Client: The target is a BTB domain-containing protein from Poaceae.

Target sequence: MLAARSAVFRAELLGPMKEKTAARVRIDDMDPKVFRALLHFICTDSLPEMDDGDTAAMAQHLLVAADRYDMERLKLICEGKLCSHLCKSTAATTLALAEQHGCGTLKKACFKFLTYPGNLKAVMASEGFQHLRSSCPSVLEELVAKLVP

Starting binder: QFDLTLEEIRSLLSPKDLKEFEKEEDEIMDAYIKGPDDKDSFVAFLRALRRLFRRYSRVARRALNQ

This is the structural model for those sequences.
Amino acid sequence: MLAARSAVFRAELLGPMKEKTAARVRIDDMDPKVFRALLHFICTDSLPEMDDGDTAAMAQHLLVAADRYDMERLKLICEGKLCSHLCKSTAATTLALAEQHGCGTLKKACFKFLTYPGNLKAVMASEGFQHLRSSCPSVLEELVAKLVP
Amino acid sequence: QFDLTLEEIRSLLSPKDLKEFEKEEDEIMDAYIKGPDDKDSFVAFLRALRRLFRRYSRVARRALNQ
């Protein structure tokens, strides 16, 4: 059951000749909470209930895992959760992930959030914004292009 | 037709011009962060960034032609 929903997950876990080598790469690097939520989704086709304080961070990690393991439905679920939990402290990191993982709907939601002047200023003051500038320089260009006639 | 991306601008500028570009970008951002939180200031900020990007696009294009 576990490997049936992800061809990449199955290839990475069930390769017996390379198990020692593969183990150093993918499962050992994943946060146990994220891995358990991923397994829960594989087994039940749903995510476990999460505390509101954990939802944005968990959804971010699961988005990365879903993209890596080609799990389209989980990726869309994570995008929806991130859209509904956008806030000043998470917006810069979420936008960077949306750009890096090809999440157009989530990216649009992030830009809409940033077009409100109080929100942009707060996000620009956050630690996440410095990482966004370095990792996704095209975001500033898009913001300028979309918001200045 | 004449617009370079920010990545292209950064790659084409001399080290001295790149340092000055980054300094001016930071000054515009800091002024907005410290300034009033209203619509006029938001628009002025974005327009200031656009002017900066256009200016350094021209500087980068001159470096290409040398």
């Amino acid at each position: 059951m576990l490997a049936a929903r992800s061809a990449v997950f199955r290839a990475e876990l069930l390769g017996p000749m390379k198990e020692k080598t593969a183990a150093r790469v993918r499962i050992d690097d994943m946060d146990p909470k994220v891995f358990r939520a991923l397994l829960h989704f594989i087994c039940t086709d749903s995510l476990p209930e999460m505390d509101d304080g954990d939802t944005a961070a968990m959804a971010q990690h699961l988005l990365v895992a879903a993209d890596r393991y080609d799990m389209e439905r989980l990726k869309l679920i994570c995008e929806g959760k991130l859209c509904s939990h956008l806030c000043k402290s998470t917006a810069a990191t979420t936008l960077a992930l949306a750009e890096q993982h090809g999440c157009g709907t989530l990216k649009k939601a992030c830009f809409k959030f940033l077009t409100y002047p109080g929100n942009l200023k707060a996000v620009m003051a956050s630690e996440g914004f410095q990482h966004l500038r370095s990792s996704c320089p095209s975001v500033l260009e898009e913001l300028v292009a979309k918001l200045v006639p | 037709q004449f617009d370079l991306t920010l990545e292209e601008i950064r790659s084409l500028l001399s080290p001295k011009d790149l340092k000055e570009f980054e300094k001016e970008e930071d000054e515009i951002m800091d002024a907005y962060i410290k300034g009033p939180d209203d619509k006029d200031s938001f628009v002025a900020f974005l327009r200031a960034l656009r002017r900066l990007f256009r200016r350094y696009s021209r500087v980068a294009r001159r470096a290409l032609n040398q």

Consultant: All structures and binding outcomes here are computed predictions, not measurements.

Client: Does the L12I+R50I variant bind more tightly or more loosely than the starting binder?

Consultant: Neither; it is predicted to bind about as well. In the binder's third helix, I50 keeps arginine's packing against target V144 and V148 but loses its hydrogen bond to the P149 backbone. Binder position 12 makes no steady contact either way. The start remains the template, meaning the best design so far.

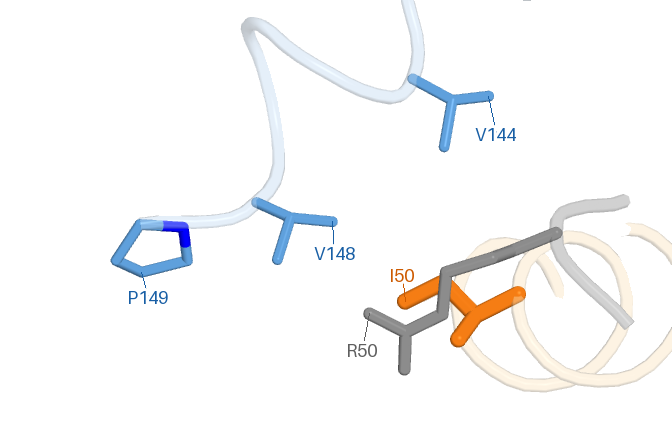
R50I beside target V144, V148 and P149, with the old side chain gray, the new one orange and target residues blue. Here and below, any dashes link polar atoms that lie close in one sampled model; some don't hold up in repeat predictions, and the text doesn't count them.

Client: Is L4Y+D37L a stronger binder than the template, or a weaker one?

Consultant: Neither; predicted binding is equivalent, so the template stays. Both binder loop residues originally just graze the target. The variant sits differently, with Y4 brushing target C43 and T44, and L37 making no lasting contact.

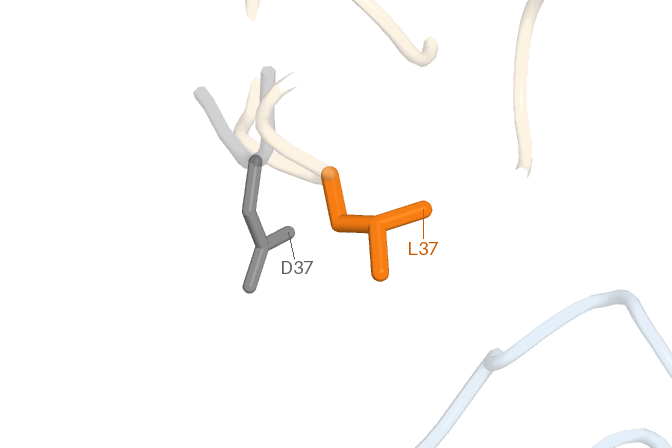
D37L, with the old binder laid onto the new pose and no target residue near enough to draw.

Client: Which binds more tightly, L6Y+E7M+E25D or the template?

Consultant: The template, by prediction. There, binder L6 and E7 rest against target E141 and P137, and binder E25 forms a salt bridge with target R133. The shorter aspartate may reach R133 poorly, but the variant cannot be placed reliably, so the cause is uncertain.

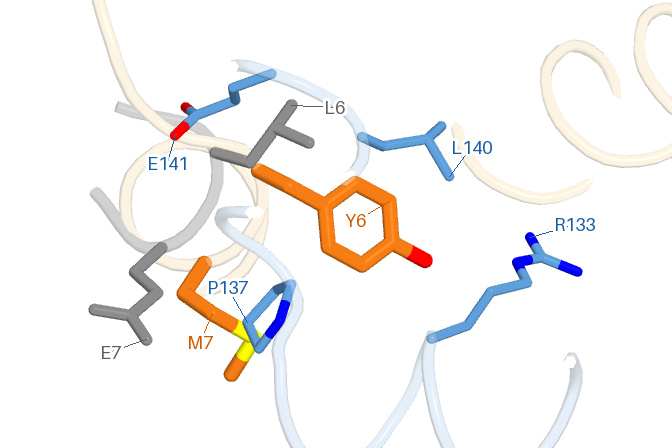
L6Y+E7M laid onto the earlier pose, near target R133, P137, L140 and E141.

Client: Does I33L bind more tightly or more loosely?

Consultant: About as well in the model, and it is not kept. In the binder's second helix, leucine preserves isoleucine's hydrophobic contact with target M124 and also reaches K121, without evident benefit.

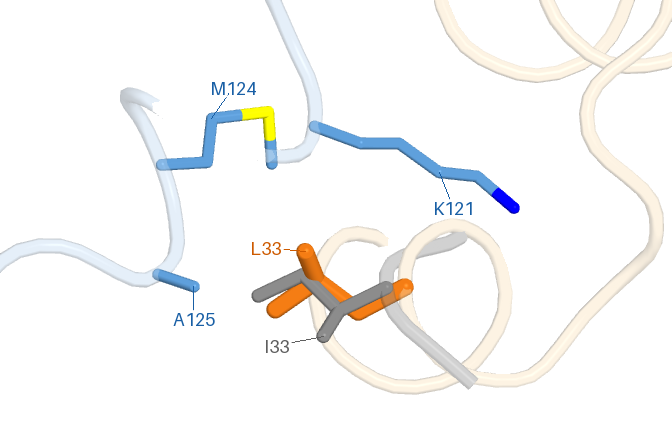
I33L beside target K121, M124 and A125.

Client: Which better describes F42K, stronger or weaker?

Consultant: A far stronger binder, as predicted, and the new template. In the third helix, F42 lies against target T115, P117, L120 and L147. Lysine keeps the L120 contact and hydrogen bonds to the backbone of target L114 and T115. This spot probably suits a flexible carbon chain whose charged tip can reach backbone carbonyls.

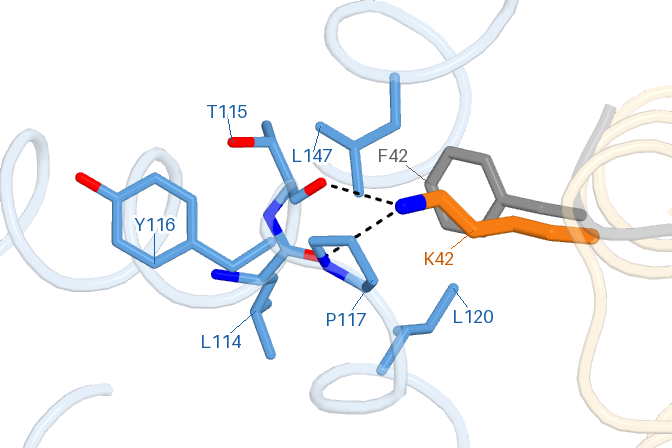
F42K among target L114, T115, P117, L120 and L147.

Client: Compare L6V+E25N+Y32R+K42E with the template: which binds more tightly?

Consultant: The template is expected to. Binder N25 loses the salt bridge to target R133, binder R32 puts a positive charge near target K121, and binder E42 cannot donate lysine's hydrogen bonds. Any of these could hurt. Binder V6 still meets target E141.

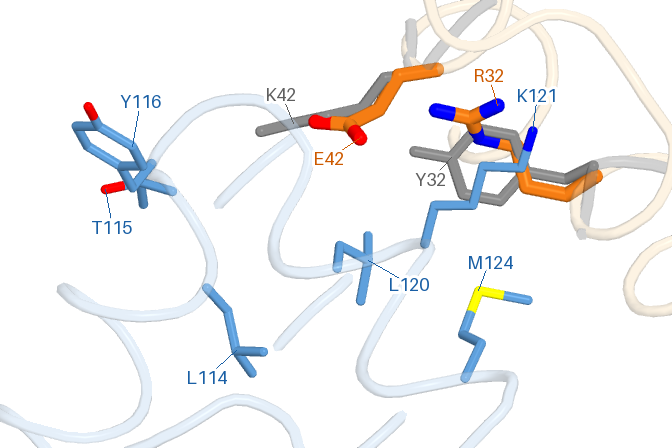
Y32R+K42E near target L114, T115, L120, K121 and M124.

Client: Is binding tighter or looser with L6M+E7K?

Consultant: Neither; the prediction is about level, and the template stands. Binder M6 packs against target E141 as leucine does, adding a backbone hydrogen bond. Binder K7 gives up target P137 and only skims S138. These first-helix positions seem to allow some variation.

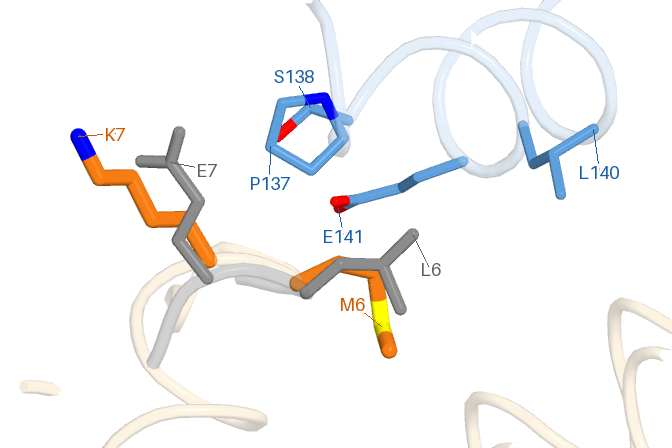
L6M+E7K beside target P137, S138, L140 and E141.

Client: Is L12I+I33L stronger or weaker?

Consultant: Stronger in the prediction, and it becomes the template. Binder position 33 touches target M124 and A125 before and after, while position 12 still has no stable contact. Neither mutation helps in its earlier variant, and the contacts do not explain this gain.

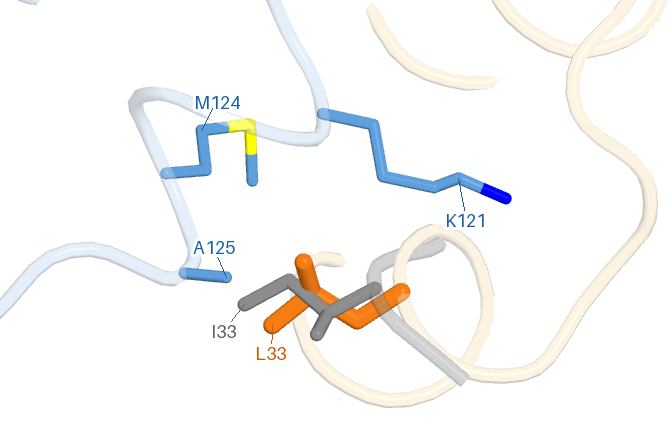
I33L against target K121, M124 and A125.

Client: Which holds the target more tightly, L6I+M29Y+L46R+R50M or the template?

Consultant: The template, by a wide predicted margin. Binder Y29 loses methionine's contact with target L140, binder R46 and M50 both lose target V148, and binder I6 lacks the backbone hydrogen bond to target E141. Bringing a hydroxyl and a charge onto hydrophobic surface may be costly, though neither is isolated.

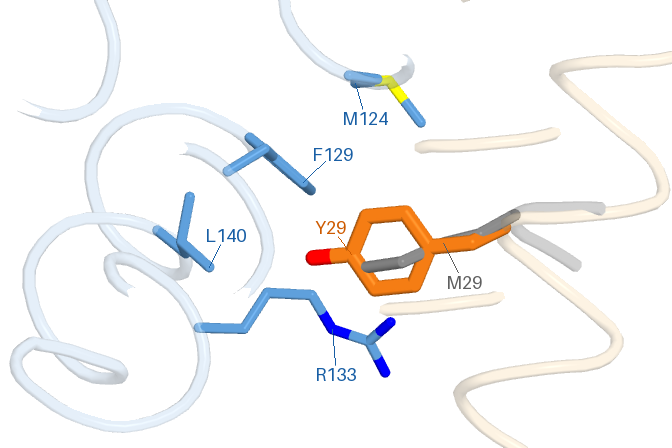
M29Y among target M124, F129, R133 and L140.

Client: Does Y32Q+R50M bind more tightly or more loosely?

Consultant: Far more loosely, the prediction says, with no dependable placement. The template's Y32 spreads over target L120, K121 and M124, and its R50 lies along target V144 and V148. Losing the aromatic ring may matter, but R50M could contribute too.

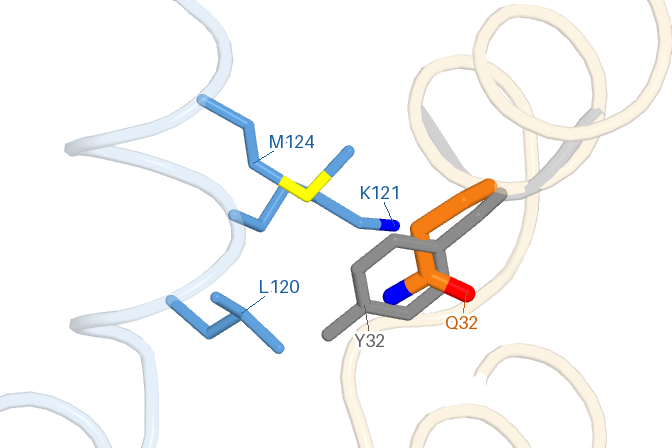
Y32Q laid onto the earlier pose, beside target L120, K121 and M124.

Client: Does F45W make a stronger or a weaker binder?

Consultant: A much weaker one, as modelled. Binder F45 sits against target L120 and M124. With tryptophan the binder shifts to another surface, where W45 meets target V25, I27 and F35. The larger ring probably does not fit the original site.

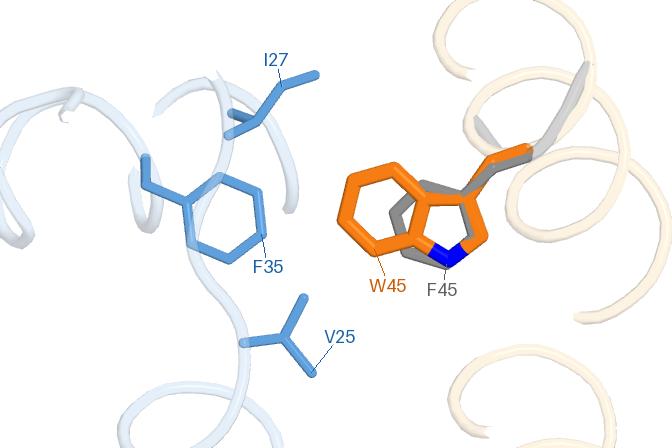
F45W near target V25, I27 and F35, with the old binder laid onto the new pose.

Client: Between D26W+D37Y and the template, which binds more tightly?

Consultant: The template is predicted to, by far, and the variant's position is uncertain. The mutations remove binder D26's salt bridge with target R133 and binder D37's contact with target K121. Bulky aromatics are plausibly poor replacements for small acids beside these positive residues.

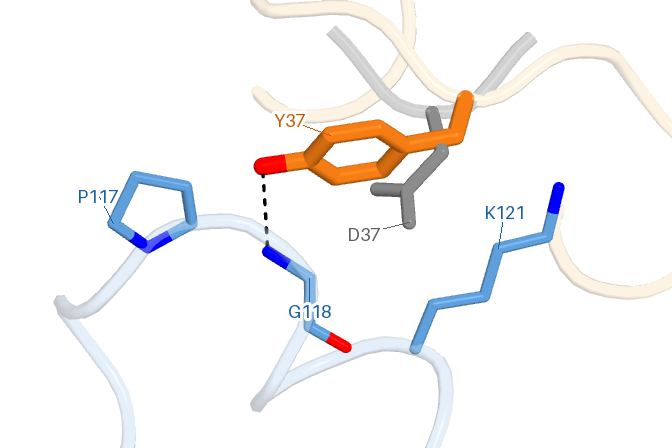
D37Y near target P117, G118 and K121.

Client: Is L6T+D37R+V43W+L49M tighter or looser?

Consultant: Much looser by computation, with no trustworthy bound arrangement. In the template these positions touch target E141, K121, P149 and V144, respectively. Binder R37 might repel target K121, or W43 might crowd target P149, but the effects cannot be separated.

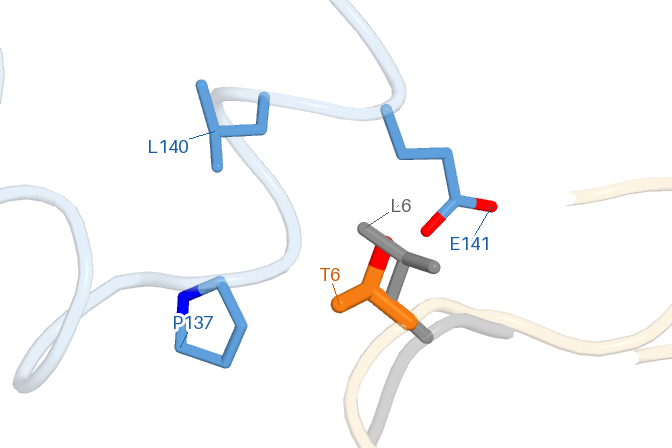
L6T laid onto the earlier pose, beside target P137, L140 and E141.

Client: Which describes T5S+E7R+M29F+Y32W, stronger or weaker?

Consultant: Stronger, as predicted, so it is the new template. Binder F29 keeps methionine's contacts with target M124, F129, R133 and L140, and its rigid ring may fill that patch better. Binder W32 holds target K121 but loses L120 and M124. Binder R7 still meets target P137, and S5 remains marginal. No single mutation can take the credit.

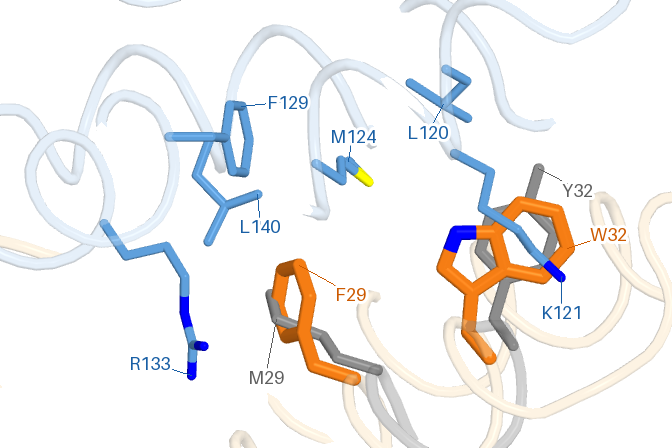
M29F+Y32W against target L120, K121, M124, F129, R133 and L140.

Client: Compare V43N+R47Y+R50I with the template: which binds more tightly?

Consultant: The variant does in the model, and it becomes the template. Binder R47 hardly reaches target V148 and P149, whereas Y47 packs against both. Binder I50 covers target V144 as well as V148, and binder N43 retains target P149. Broader hydrophobic coverage by the third helix may explain the gain, although R50I brings none in its earlier pairing with L12I.

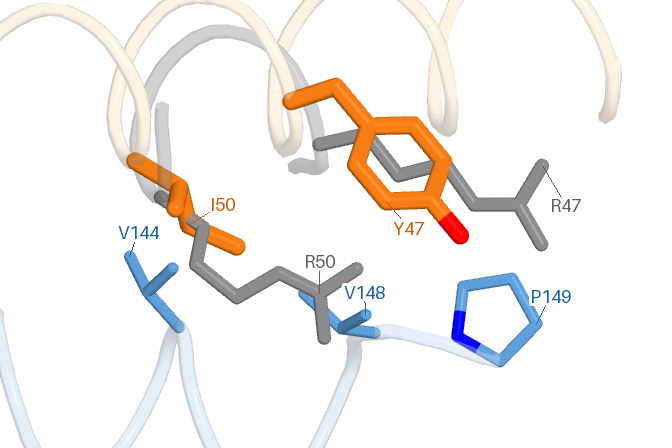
R47Y+R50I beside target V144, V148 and P149.

Client: Does R10Y+F29L bind more tightly or more loosely?

Consultant: Far more loosely, by prediction. Binder L29 keeps target M124 and R133 but loses F129 and L140, while binder Y10 keeps target P137 but loses S134. Leucine may lack the reach of methionine or phenylalanine, though R10Y could share the blame.

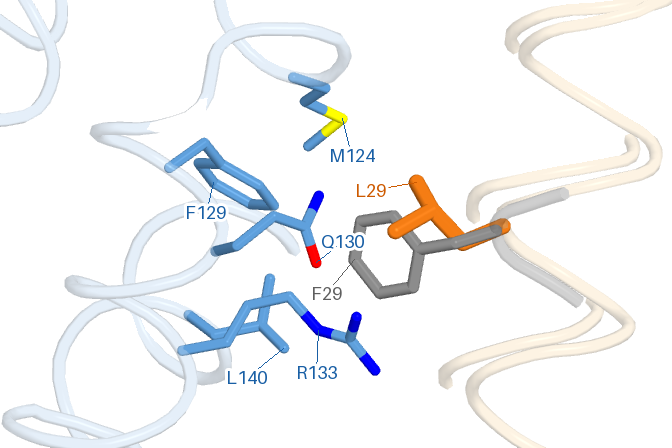
F29L among target M124, F129, R133 and L140.

Client: Is E25Y a stronger binder or a weaker one?

Consultant: A weaker one, as computed. Tyrosine trades the salt bridge with target R133 for packing against L140, and binder R10 loses target S134 and P137. This lone mutation suggests that the charge pair is worth more than the new hydrophobic contact.

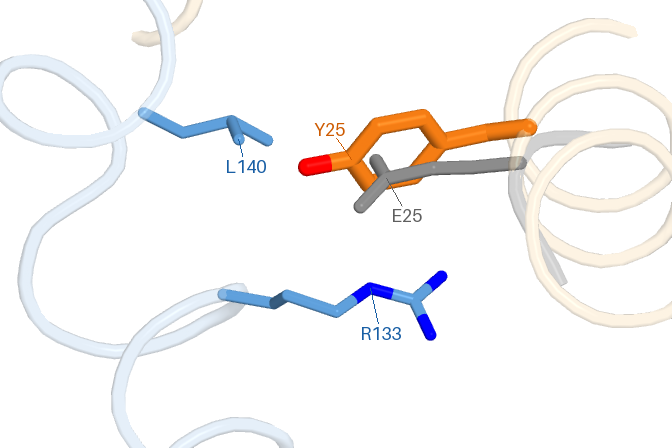
E25Y beside target R133 and L140.

Client: Which binds more tightly, R7T+E25I+I50W or the template?

Consultant: The predictions favor the template. Binder T7 loses arginine's hydrogen bond to target S138, and binder I25 cannot form the salt bridge to target R133. Binder W50 touches target V144 and V148 just as isoleucine does, so its bulk apparently fails to compensate.

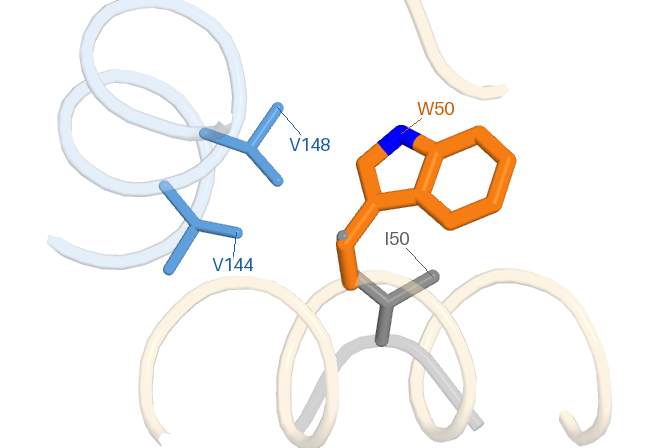
I50W against target V144 and V148.

Client: Which design is best overall?

Consultant: The one carrying T5S+E7R+L12I+M29F+Y32W+I33L+F42K+V43N+R47Y+R50I. It has a confidently modelled interface and is predicted to bind far better than the start.

Its sequence: QFDLSLREIRSILSPKDLKEFEKEEDEIFDAWLKGPDDKDSKNAFLYALIRLFRRYSRVARRALNQ

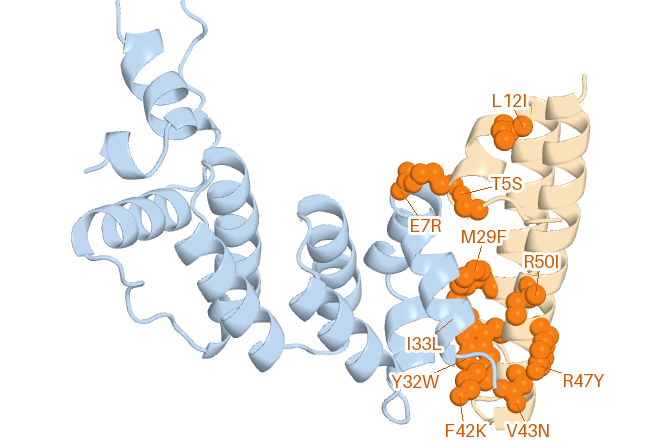
The final complex, with the target pale blue, the binder pale orange and side chains that differ from the start as orange spheres.

Client: What does this target want from a binder?

Consultant: The predictions favor a hydrophobic center with polar edges. On the binder's second helix, that means acidic E25 and D26 facing target R133, phenylalanine or methionine at 29 reaching target F129 and L140, an aromatic at 32 against target K121, and an aliphatic residue at 33 on target M124.

On the third helix, lysine at 42 is the clearest single gain, although its hydrogen bonds do not persist in the final model. Binder F45 suits target M124, while binder L46, Y47 and I50 cover target V144, L147, V148 and P149. The first helix adds contacts around target P137 and E141 and tolerates some change.

The predictions argue against tryptophan at binder position 45 and against replacing E25. Less certainly, since these come in combinations, they disfavor leucine or tyrosine at 29, glutamine or arginine at 32, glutamate at 42, arginine at 46 and the loss of D26.